The starting design is a nanobody modelled against a largely helical patch of its target, an MmcQ/YjbR family DNA-binding protein from Stomatobaculum longum. All structures and binding effects described here are computed, and none has been measured.

Target sequence: MTRQELFVLAQQKYGTAPEYPWQDDNAVLRRKDNEKWYAVVLKVAASKLGLTETGEIELLNVKCDPVLLASLRTQAGYFPAYHMNKEKWLSVCLGAPALDAAIADLLALSYELTGPKKRG

Starting nanobody: QVQLQESGGGLVEAGGSLRLSCLGSGLTNKNYGEGWFRQAPGKEREFVASIIESRGLINYADSVKGRFTISRDNAKNTVYLQMSSLKPEDTAVYYCAGSPRRGEIVWGQGTQVTVSS

Predicted complex (target, then binder):
């Protein structure tokens, strides 16, 4: 899933557009109702992730359930959260079509987990 | 308070099957993750399978895909791991895990699975 495809999905499902708070290509998706970030898109040097590749890769940071987070963080295409709380956030590679379904599910979960807390 | 109780472990021949159960007393929120992890002697605990029932999200470690199945019986508040085509390398202590609320994980005591060649 590419950055562009992710933003189209977010607009369709949640009515949100990317914000660029750092005056670069790093982007944030924010809930309209409570202004919480539910996704962050970062360009990261591959070497900073312990990879042998050169150049940059794009990561999607999402808030994640702790059992699912523990299950995914060591699997191919996933990393401990870059620049965010590793106990609550997970990084997943963008640009790999094999992860498209997983990314859509993780985005939906992050949107739910960042929602207003309600009794019931 | 949340308590997880594993059962169903034992000794089985290679190629055999076992079903593990995890009774989740006090773990009533089906919107959060539940799963199985395992630890072989001298190795780190590793992921096996996870489920978020309310969202239909199921994940497996590559080493068990096609051989293991995770499921949940909501009436019994029990998570199952059906293991088939067992191999000696599946030998480990299997731990149930649950997430009773945001940012929290609870572990069971573990059940031993031993696969003989």
């Amino acid at each position: 899933m590419t950055r562009q495809e992710l933003f189209v999905l977010a607009q369709q499902k949640y009515g949100t557009a990317p914000e660029y708070p750092w005056q670069d290509d790093n982007a944030v998706l924010r809930r309209k109702d409570n202004e919480k970030w539910y996704a962050v898109v970062l360009k990261v040097a591959a070497s900073k992730l312990g990879l042998t590749e050169t150049g940059e890769i794009e990561l999607l940071n999402v808030k994640c359930d702790p059992v699912l987070l523990a299950s995914l963080r060591t699997q191919a295409g996933y990393f401990p959260a870059y620049h965010m709380n590793k106990e609550k956030w997970l990084s997943v590679c963008l640009g790999a079509p094999a992860l498209d379904a997983a990314i859509a599910d993780l985005l939906a979960l992050s949107y739910e987990l960042t929602g207003p807390k309600k009794r019931g | 308070q949340v308590q997880l109780q594993e059962s169903g472990g034992g000794l089985v021949e290679a190629g055999g099957s076992l079903r593990l159960s995890c009774l989740g007393s006090g773990l009533t929120n089906k919107n959060y993750g539940e799963g199985w992890f395992r630890q072989a002697p001298g190795k780190e605990r590793e992921f096996v399978a996870s489920i978020i029932e309310s969202r239909g999200l199921i994940n497996y470690a590559d080493s068990v895909k096609g051989r293991f199945t995770i499921s949940r019986d909501n009436a019994k508040n029990t998570v199952y791991l059906q293991m088939s085509s067992l191999k000696p390398e599946d030998t480990a202590v299997y731990y149930c895990a649950g997430s009773p609320r945001r940012g929290e994980i609870v572990w069971g005591q573990g059940t031993q699975v031993t696969v003989s060649s």

Residues are numbered sequentially along each chain, not by an antibody scheme, and every mutation is in the nanobody. One side of the target's site runs from Asp65 to Gln75, and the other from Asp105 to Lys117.

In CDR1, Tyr32 rests on the target's Leu113, and the backbone of Gly33 hydrogen-bonds to its Asp65. In CDR2, Ile52 lies against the target's Asp65 and Leu68, Leu57 meets its Asp105, and Arg55 forms a salt bridge with its Glu112. From CDR3, Ser99 hydrogen-bonds to the target's Asp65, Arg102 reaches its Leu113, and Ile105 touches its Val67. The framework's Phe37 and Phe47 cover the target's Ala70, Ser71 and Gln75.

The first design mutates glycine 33 to isoleucine, at the residue whose backbone bonds to the target's Asp65. Predicted binding is reduced. The model finds no reliable placement for this nanobody, perhaps because a branched side chain is too bulky where the backbone comes so close to the target.

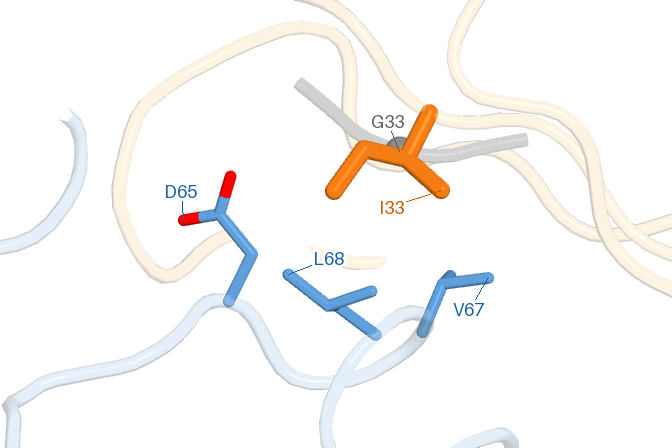
Glycine 33 to isoleucine near the target's Asp65, Val67 and Leu68, with the old side chain gray, the new one orange and target residues blue. These views use one predicted model apiece and draw its polar contacts as dashes; the text counts only contacts that most of the models share.

Returning to the start, the next design changes asparagine 59 to aspartate. This CDR2 asparagine only grazes the target's Leu68 and Leu72. The mutation is predicted to be harmful and leaves the binding geometry uncertain. A negative charge may be costly beside two leucines, which cannot replace the water it would lose.

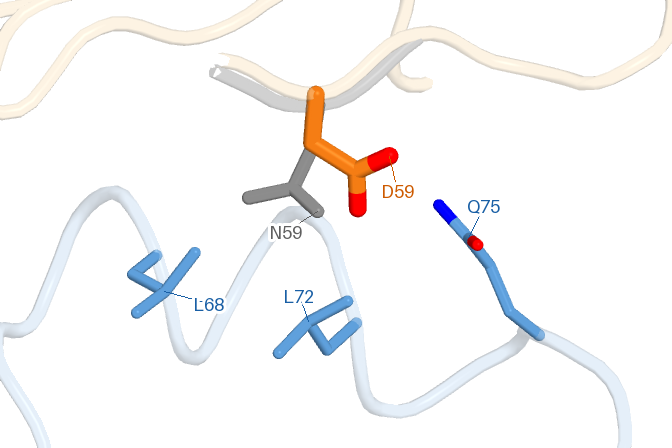
Asparagine 59 to aspartate, overlaid on the earlier pose, with the target's Leu68, Leu72 and Gln75.

In CDR3, mutating isoleucine 105 to alanine shortens a side chain that leans on the target's Val67. The result is a better predicted binder and becomes the best design so far. Ala105 touches the target's Pro66, while Ala97 takes up contact with its Val67, Tyr32 with its Asp65 and Phe37 with its Ser71. Removing bulk seems to let the surrounding surface settle closer.

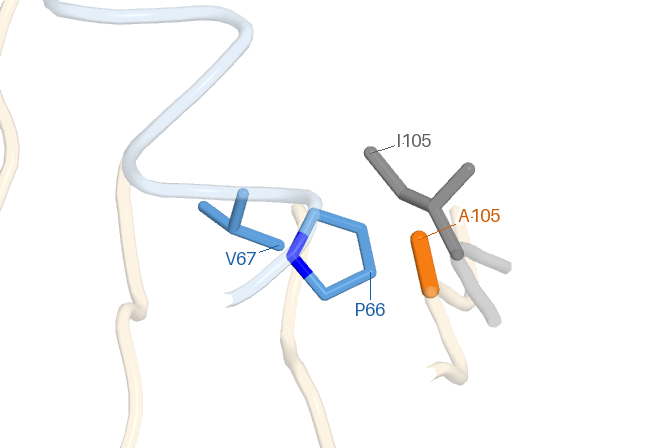
Isoleucine 105 to alanine beside the target's Pro66 and Val67.

With Ala105 carried forward, leucine 57 to alanine trims a CDR2 residue that spans the target's Leu68 and Asp105. This design scores far below the best so far, and its position on the target is unresolved. The leucine probably fills a space between the two sides of the site that a methyl group cannot.

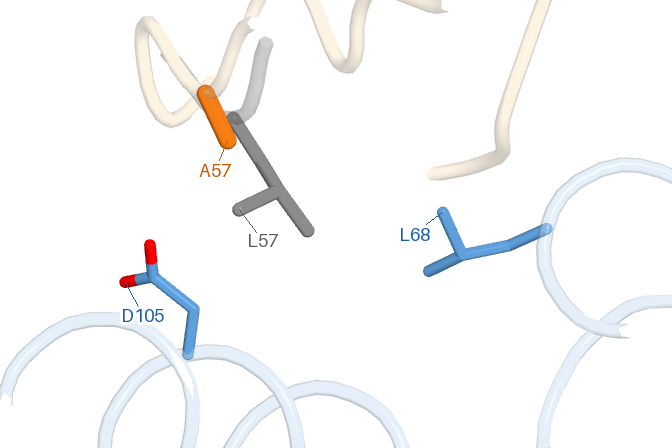
Leucine 57 to alanine, shown with the target's Leu68 and Asp105.

Glycine 35 to valine adds a side chain where CDR1 just brushes the target's Val67. Predicted binding is greatly reduced, and no dependable pose emerges. Valine may crowd the target's helix or disturb the nanobody's own packing.

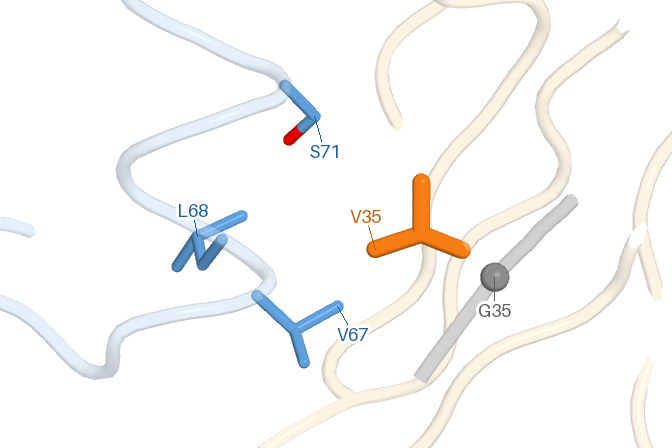
Glycine 35 to valine near the target's Val67, Leu68 and Ser71.

The next design pairs glycine 33 to tyrosine with glutamate 104 to aspartate. The glycine supplies the backbone bond to the target's Asp65, and the glutamate skims its Pro66. This is a much poorer predicted binder, with no trustworthy placement. Crowding by the ring would fit the isoleucine result, but the two mutations cannot be judged separately.

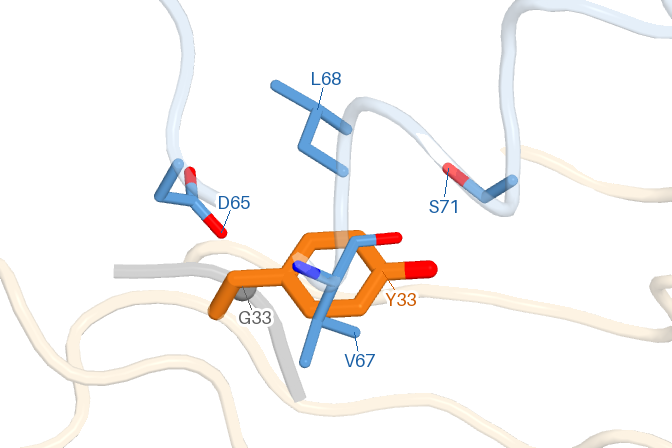
Glycine 33 to tyrosine, overlaid on the earlier pose, with the target's Asp65, Val67, Leu68 and Ser71.

Asparagine 31 to aspartate alters a CDR1 residue in faint contact with the target's Leu109 and Glu112. Predicted binding is essentially unchanged, and the mutation is not kept. The new carboxylate lies near the like charge of the target's Glu112, but exposure to water may soften the repulsion.

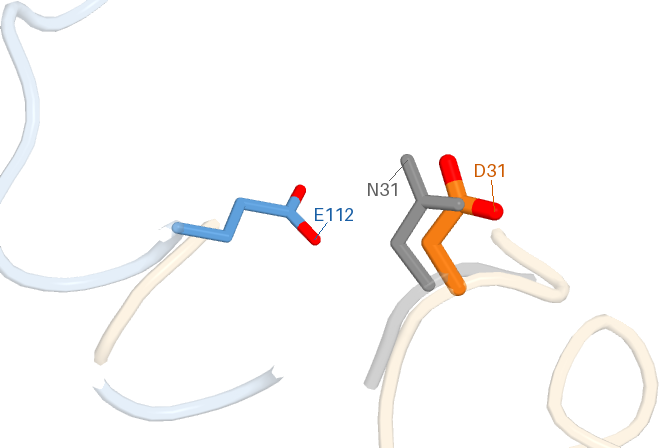
Asparagine 31 to aspartate beside the target's Glu112.

At the base of CDR3, alanine 97 to phenylalanine enlarges a residue that now sits against the target's Val67. The design is inferior by the score and cannot be placed with confidence. Although a ring suits a valine chemically, there is probably too little room for one.

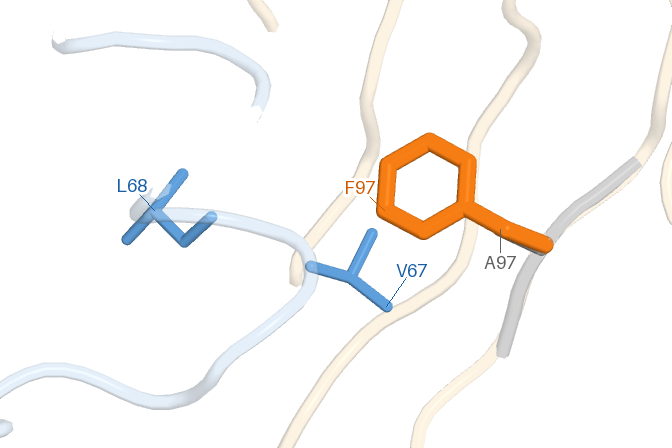
Alanine 97 to phenylalanine, overlaid on the earlier pose, with the target's Val67 and Leu68.

Glutamate 34 to serine removes a charge from a residue that hardly meets the target's Val67. The mutation is predicted to be harmless but brings no gain, so it is left behind. Serine keeps the faint contact, while Tyr32, Phe37 and Leu57 each lose one with the target. The contacts do not explain why this costs so little.

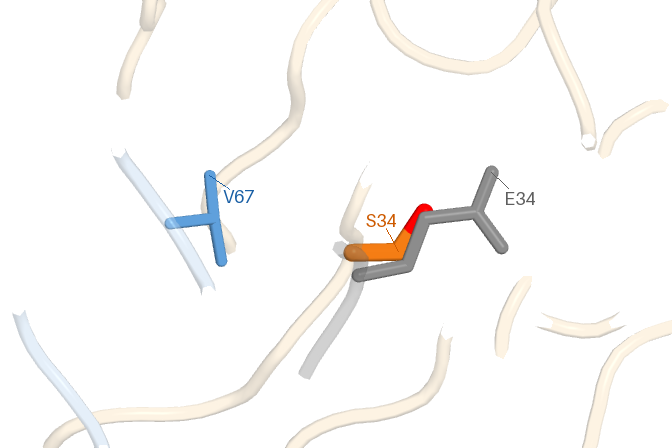
Glutamate 34 to serine near the target's Val67.

Next comes glycine 103 to proline, where CDR3 passes lightly over the target's Pro66. It scores below the best design so far and yields no clear pose. Proline restricts the backbone, so the loop may lose a shape that glycine allows.

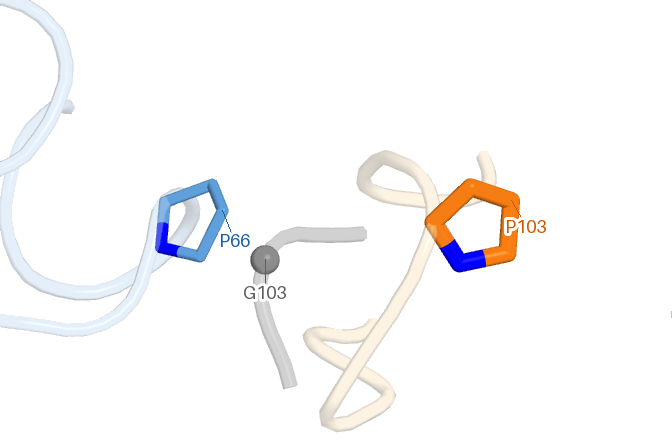
Glycine 103 to proline, overlaid on the earlier pose, with the target's Pro66.

Glycine 103 to arginine and glutamate 104 to tryptophan together replace two residues that only glance off the target's Pro66. The pair is predicted to be very harmful, and the arrangement of the complex is uncertain. Lost flexibility, added bulk or altered charge could each contribute.

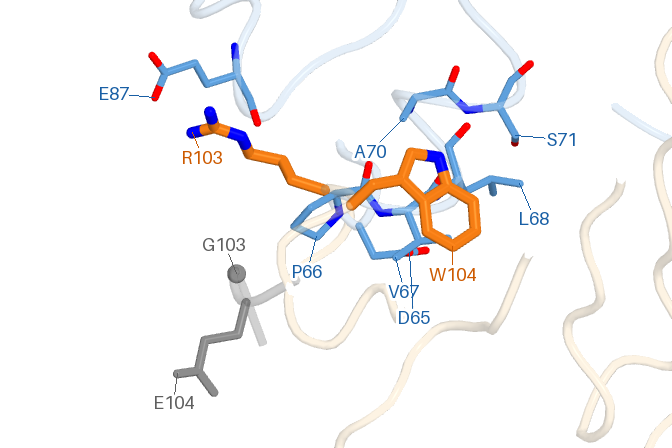
Glycine 103 to arginine and glutamate 104 to tryptophan, overlaid on the earlier pose, near the target's Asp65, Pro66, Val67 and Leu68.

Glycine 33 to histidine puts a polar ring on the residue whose backbone bonds to the target's Asp65. This is a poorer predicted binder, without a convincing pose. Histidine differs chemically from isoleucine and tyrosine, which points to size as their shared difficulty.

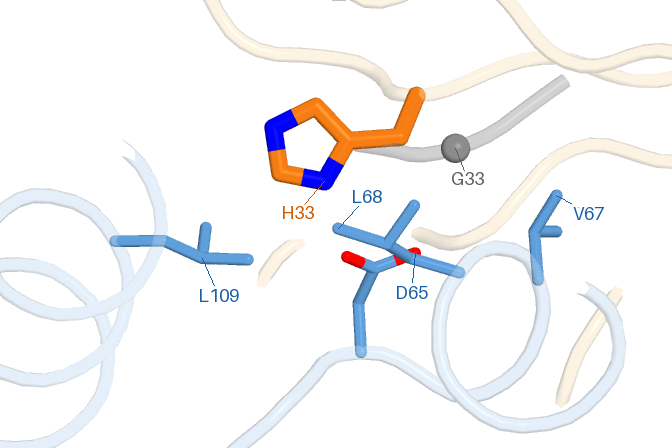
Glycine 33 to histidine with the target's Asp65, Val67, Leu68 and Leu109.

Glycine 33 to alanine adds a methyl group at that same spot by the target's Asp65. Predicted binding is improved, making this the best design so far. Ala33 nestles against the target's Val67 and Leu68, apparently filling a hydrophobic gap too small for the larger residues. Meanwhile, Arg55 moves its salt bridge from the target's Glu112 to its Asp105, and Phe37 and Leu57 each give up a contact.

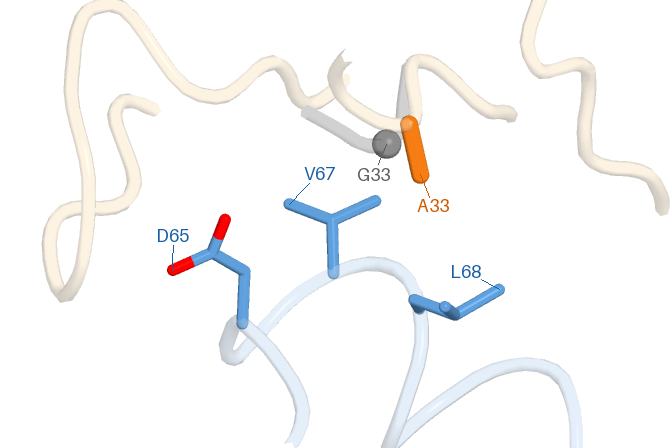
Glycine 33 to alanine beside the target's Asp65, Val67 and Leu68.

On the background of Ala33 and Ala105, the next mutation is arginine 102 to alanine. The arginine hydrogen-bonds to the target's backbone at Leu113 and Gly115 and lies along its Leu113 and Lys117. The design is far inferior by the score. Alanine retains only a trace of contact with the target's Leu113, and Asn59 leaves its Leu72. Arginine's reach and hydrogen-bond donors likely anchor CDR3 to exposed carbonyls at the end of the helix.

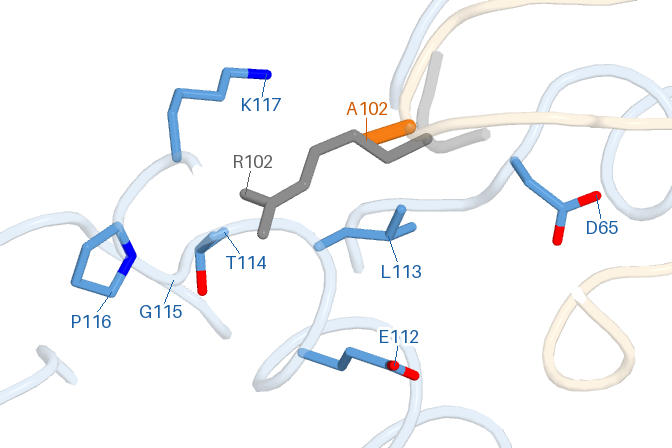
Arginine 102 to alanine, with the target's Asp65 and its stretch from Glu112 to Lys117.

Tyrosine 32 to leucine is then combined with isoleucine 52 to valine. By now the tyrosine has only slight contact with the target's Asp65 and Glu112, while the isoleucine rests on its Leu68. This design scores above the best so far and takes its place. Leu32 sits against the target's Asp65, and Val52 touches both its Leu68 and Leu109, though Ser50 loses a hydrogen bond to its Ser71. Smaller aliphatic side chains may fit more snugly, but neither mutation can be credited alone.

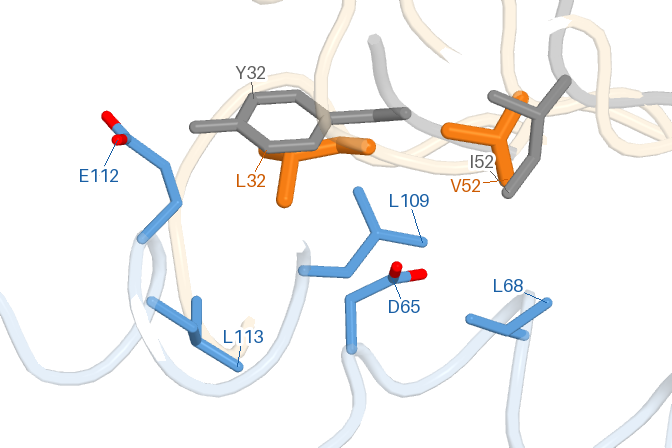
Tyrosine 32 to leucine and isoleucine 52 to valine, with the target's Asp65, Leu68, Leu109, Glu112 and Leu113.

Keeping Leu32 and Val52, the following design mutates serine 50 to proline and arginine 102 to tyrosine. The serine scarcely touches the target's Ser71, while the arginine bonds to its backbone at Glu112, Leu113 and Gly115. Predicted binding is sharply reduced, and the model settles on no firm pose. Tyrosine cannot reproduce that set of bonds, consistent with the alanine result, though proline may also distort CDR2.

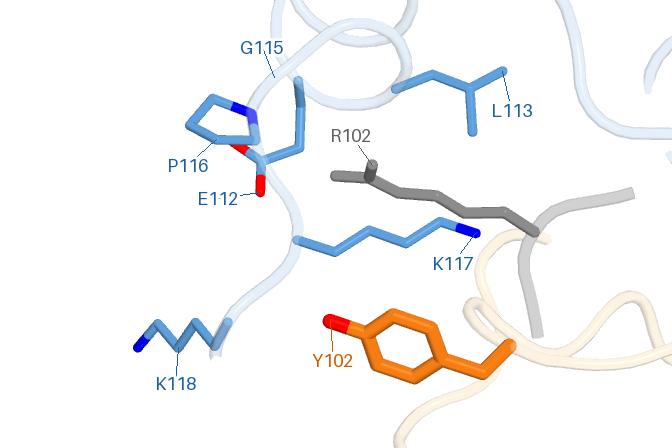
Arginine 102 to tyrosine, overlaid on the earlier pose, with the target's Glu112, Leu113 and Gly115 to Lys118.

Leucine 32 to asparagine comes together with arginine 55 to asparagine. The leucine contacts the target's Asp65, and the arginine lies on its Leu109 and pairs with its Asp105. The combination is predicted to be strongly harmful. Asn32 still touches the target's Asp65 and Asn55 its Asp105, but the salt bridge and position 55's contact with Leu109 are gone, and Val52 leaves the target's Leu68. New hydrogen bonds from Ser50 and Ser99 do not compensate. The lost charge pair is a plausible cause, though it is not tested alone.

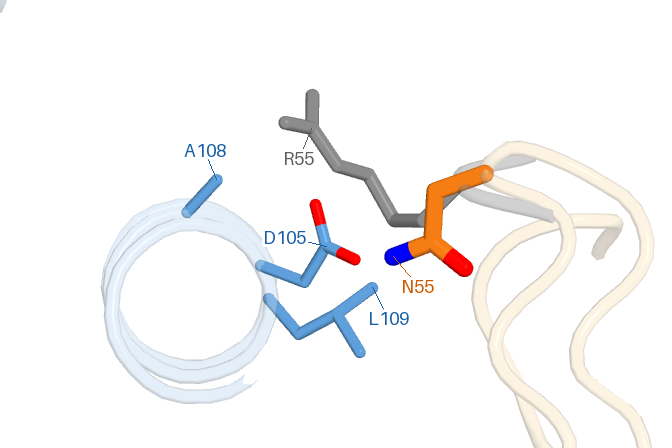
Arginine 55 to asparagine near the target's Asp105, Ala108 and Leu109.

Asparagine 31 to valine changes a residue that now rests on the target's Glu112. The design scores well below the best so far. Val31 makes no lasting contact and the nanobody shifts: Leu32 trades the target's Asp65 for its Leu68 and Leu109, Ala33 leaves its Val67, and Phe47 leaves its Gln75. Since aspartate is tolerated on an earlier background, this position may need a small polar residue, possibly to shape the loop.

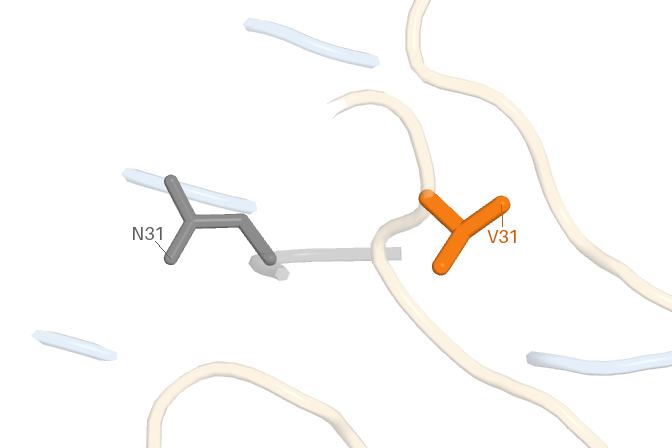
Asparagine 31 to valine, with the old nanobody overlaid on the new pose and no target residue near enough to draw.

Valine 52 to arginine replaces the residue bridging the target's Leu68 and Leu109. The result is a far poorer predicted binder. Arg52 lies on the target's Leu72 instead, and the pose moves, costing Phe47, Arg55 and Asn59 a contact each. A long, charged side chain probably cannot occupy the hydrophobic space that accepts valine or isoleucine.

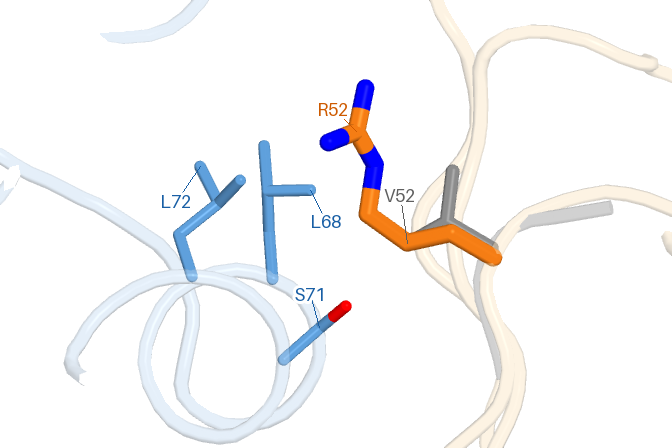
Valine 52 to arginine, with the old nanobody overlaid on the new pose, beside the target's Leu68, Ser71 and Leu72.

The best design overall carries four mutations: tyrosine 32 to leucine, glycine 33 to alanine, isoleucine 52 to valine and isoleucine 105 to alanine. It is a far better predicted binder than the start, and its interface is modelled with confidence.

Final nanobody: QVQLQESGGGLVEAGGSLRLSCLGSGLTNKNLAEGWFRQAPGKEREFVASIVESRGLINYADSVKGRFTISRDNAKNTVYLQMSSLKPEDTAVYYCAGSPRRGEAVWGQGTQVTVSS

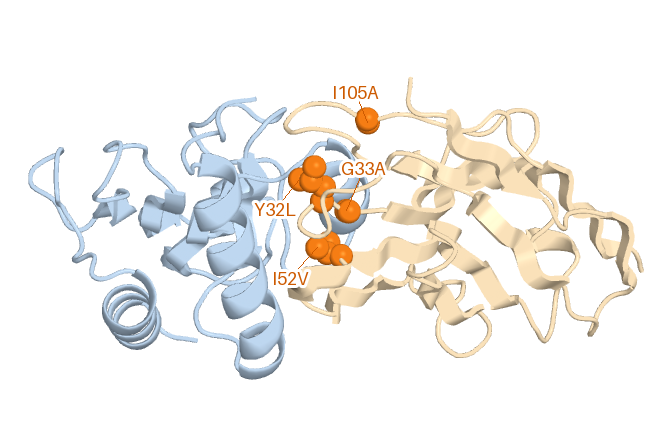
The whole final complex, with the target pale blue, the nanobody pale orange and the mutated side chains as orange spheres.

Against this target, the predictions favor compact hydrophobic side chains at the center of the site. The nanobody's Ala33, Val52 and Ala97 cover the target's Val67, Leu68 and Leu109, with Leu32 alongside and a small residue at 105 leaving room. Leu57 appears to need its bulk, and Phe37 and Phe47, never varied, cover the target's Ala70, Ser71 and Gln75.

Around that center, the predictions favor specific polar contacts. The nanobody's Ser99 and the backbone of Ala33 bond to the target's Asp65, and Arg102 grips the target's backbone at Glu112, Leu113 and Gly115. Less certainly, Arg55 is worth keeping opposite the target's Asp105, as is a small polar residue at the nanobody's position 31. The changes to avoid in the nanobody are large side chains at 33 and 97, added bulk at 35, proline at 103, arginine at 52, aspartate at 59, valine at 31, and trimming Leu57 or Arg102 to alanine.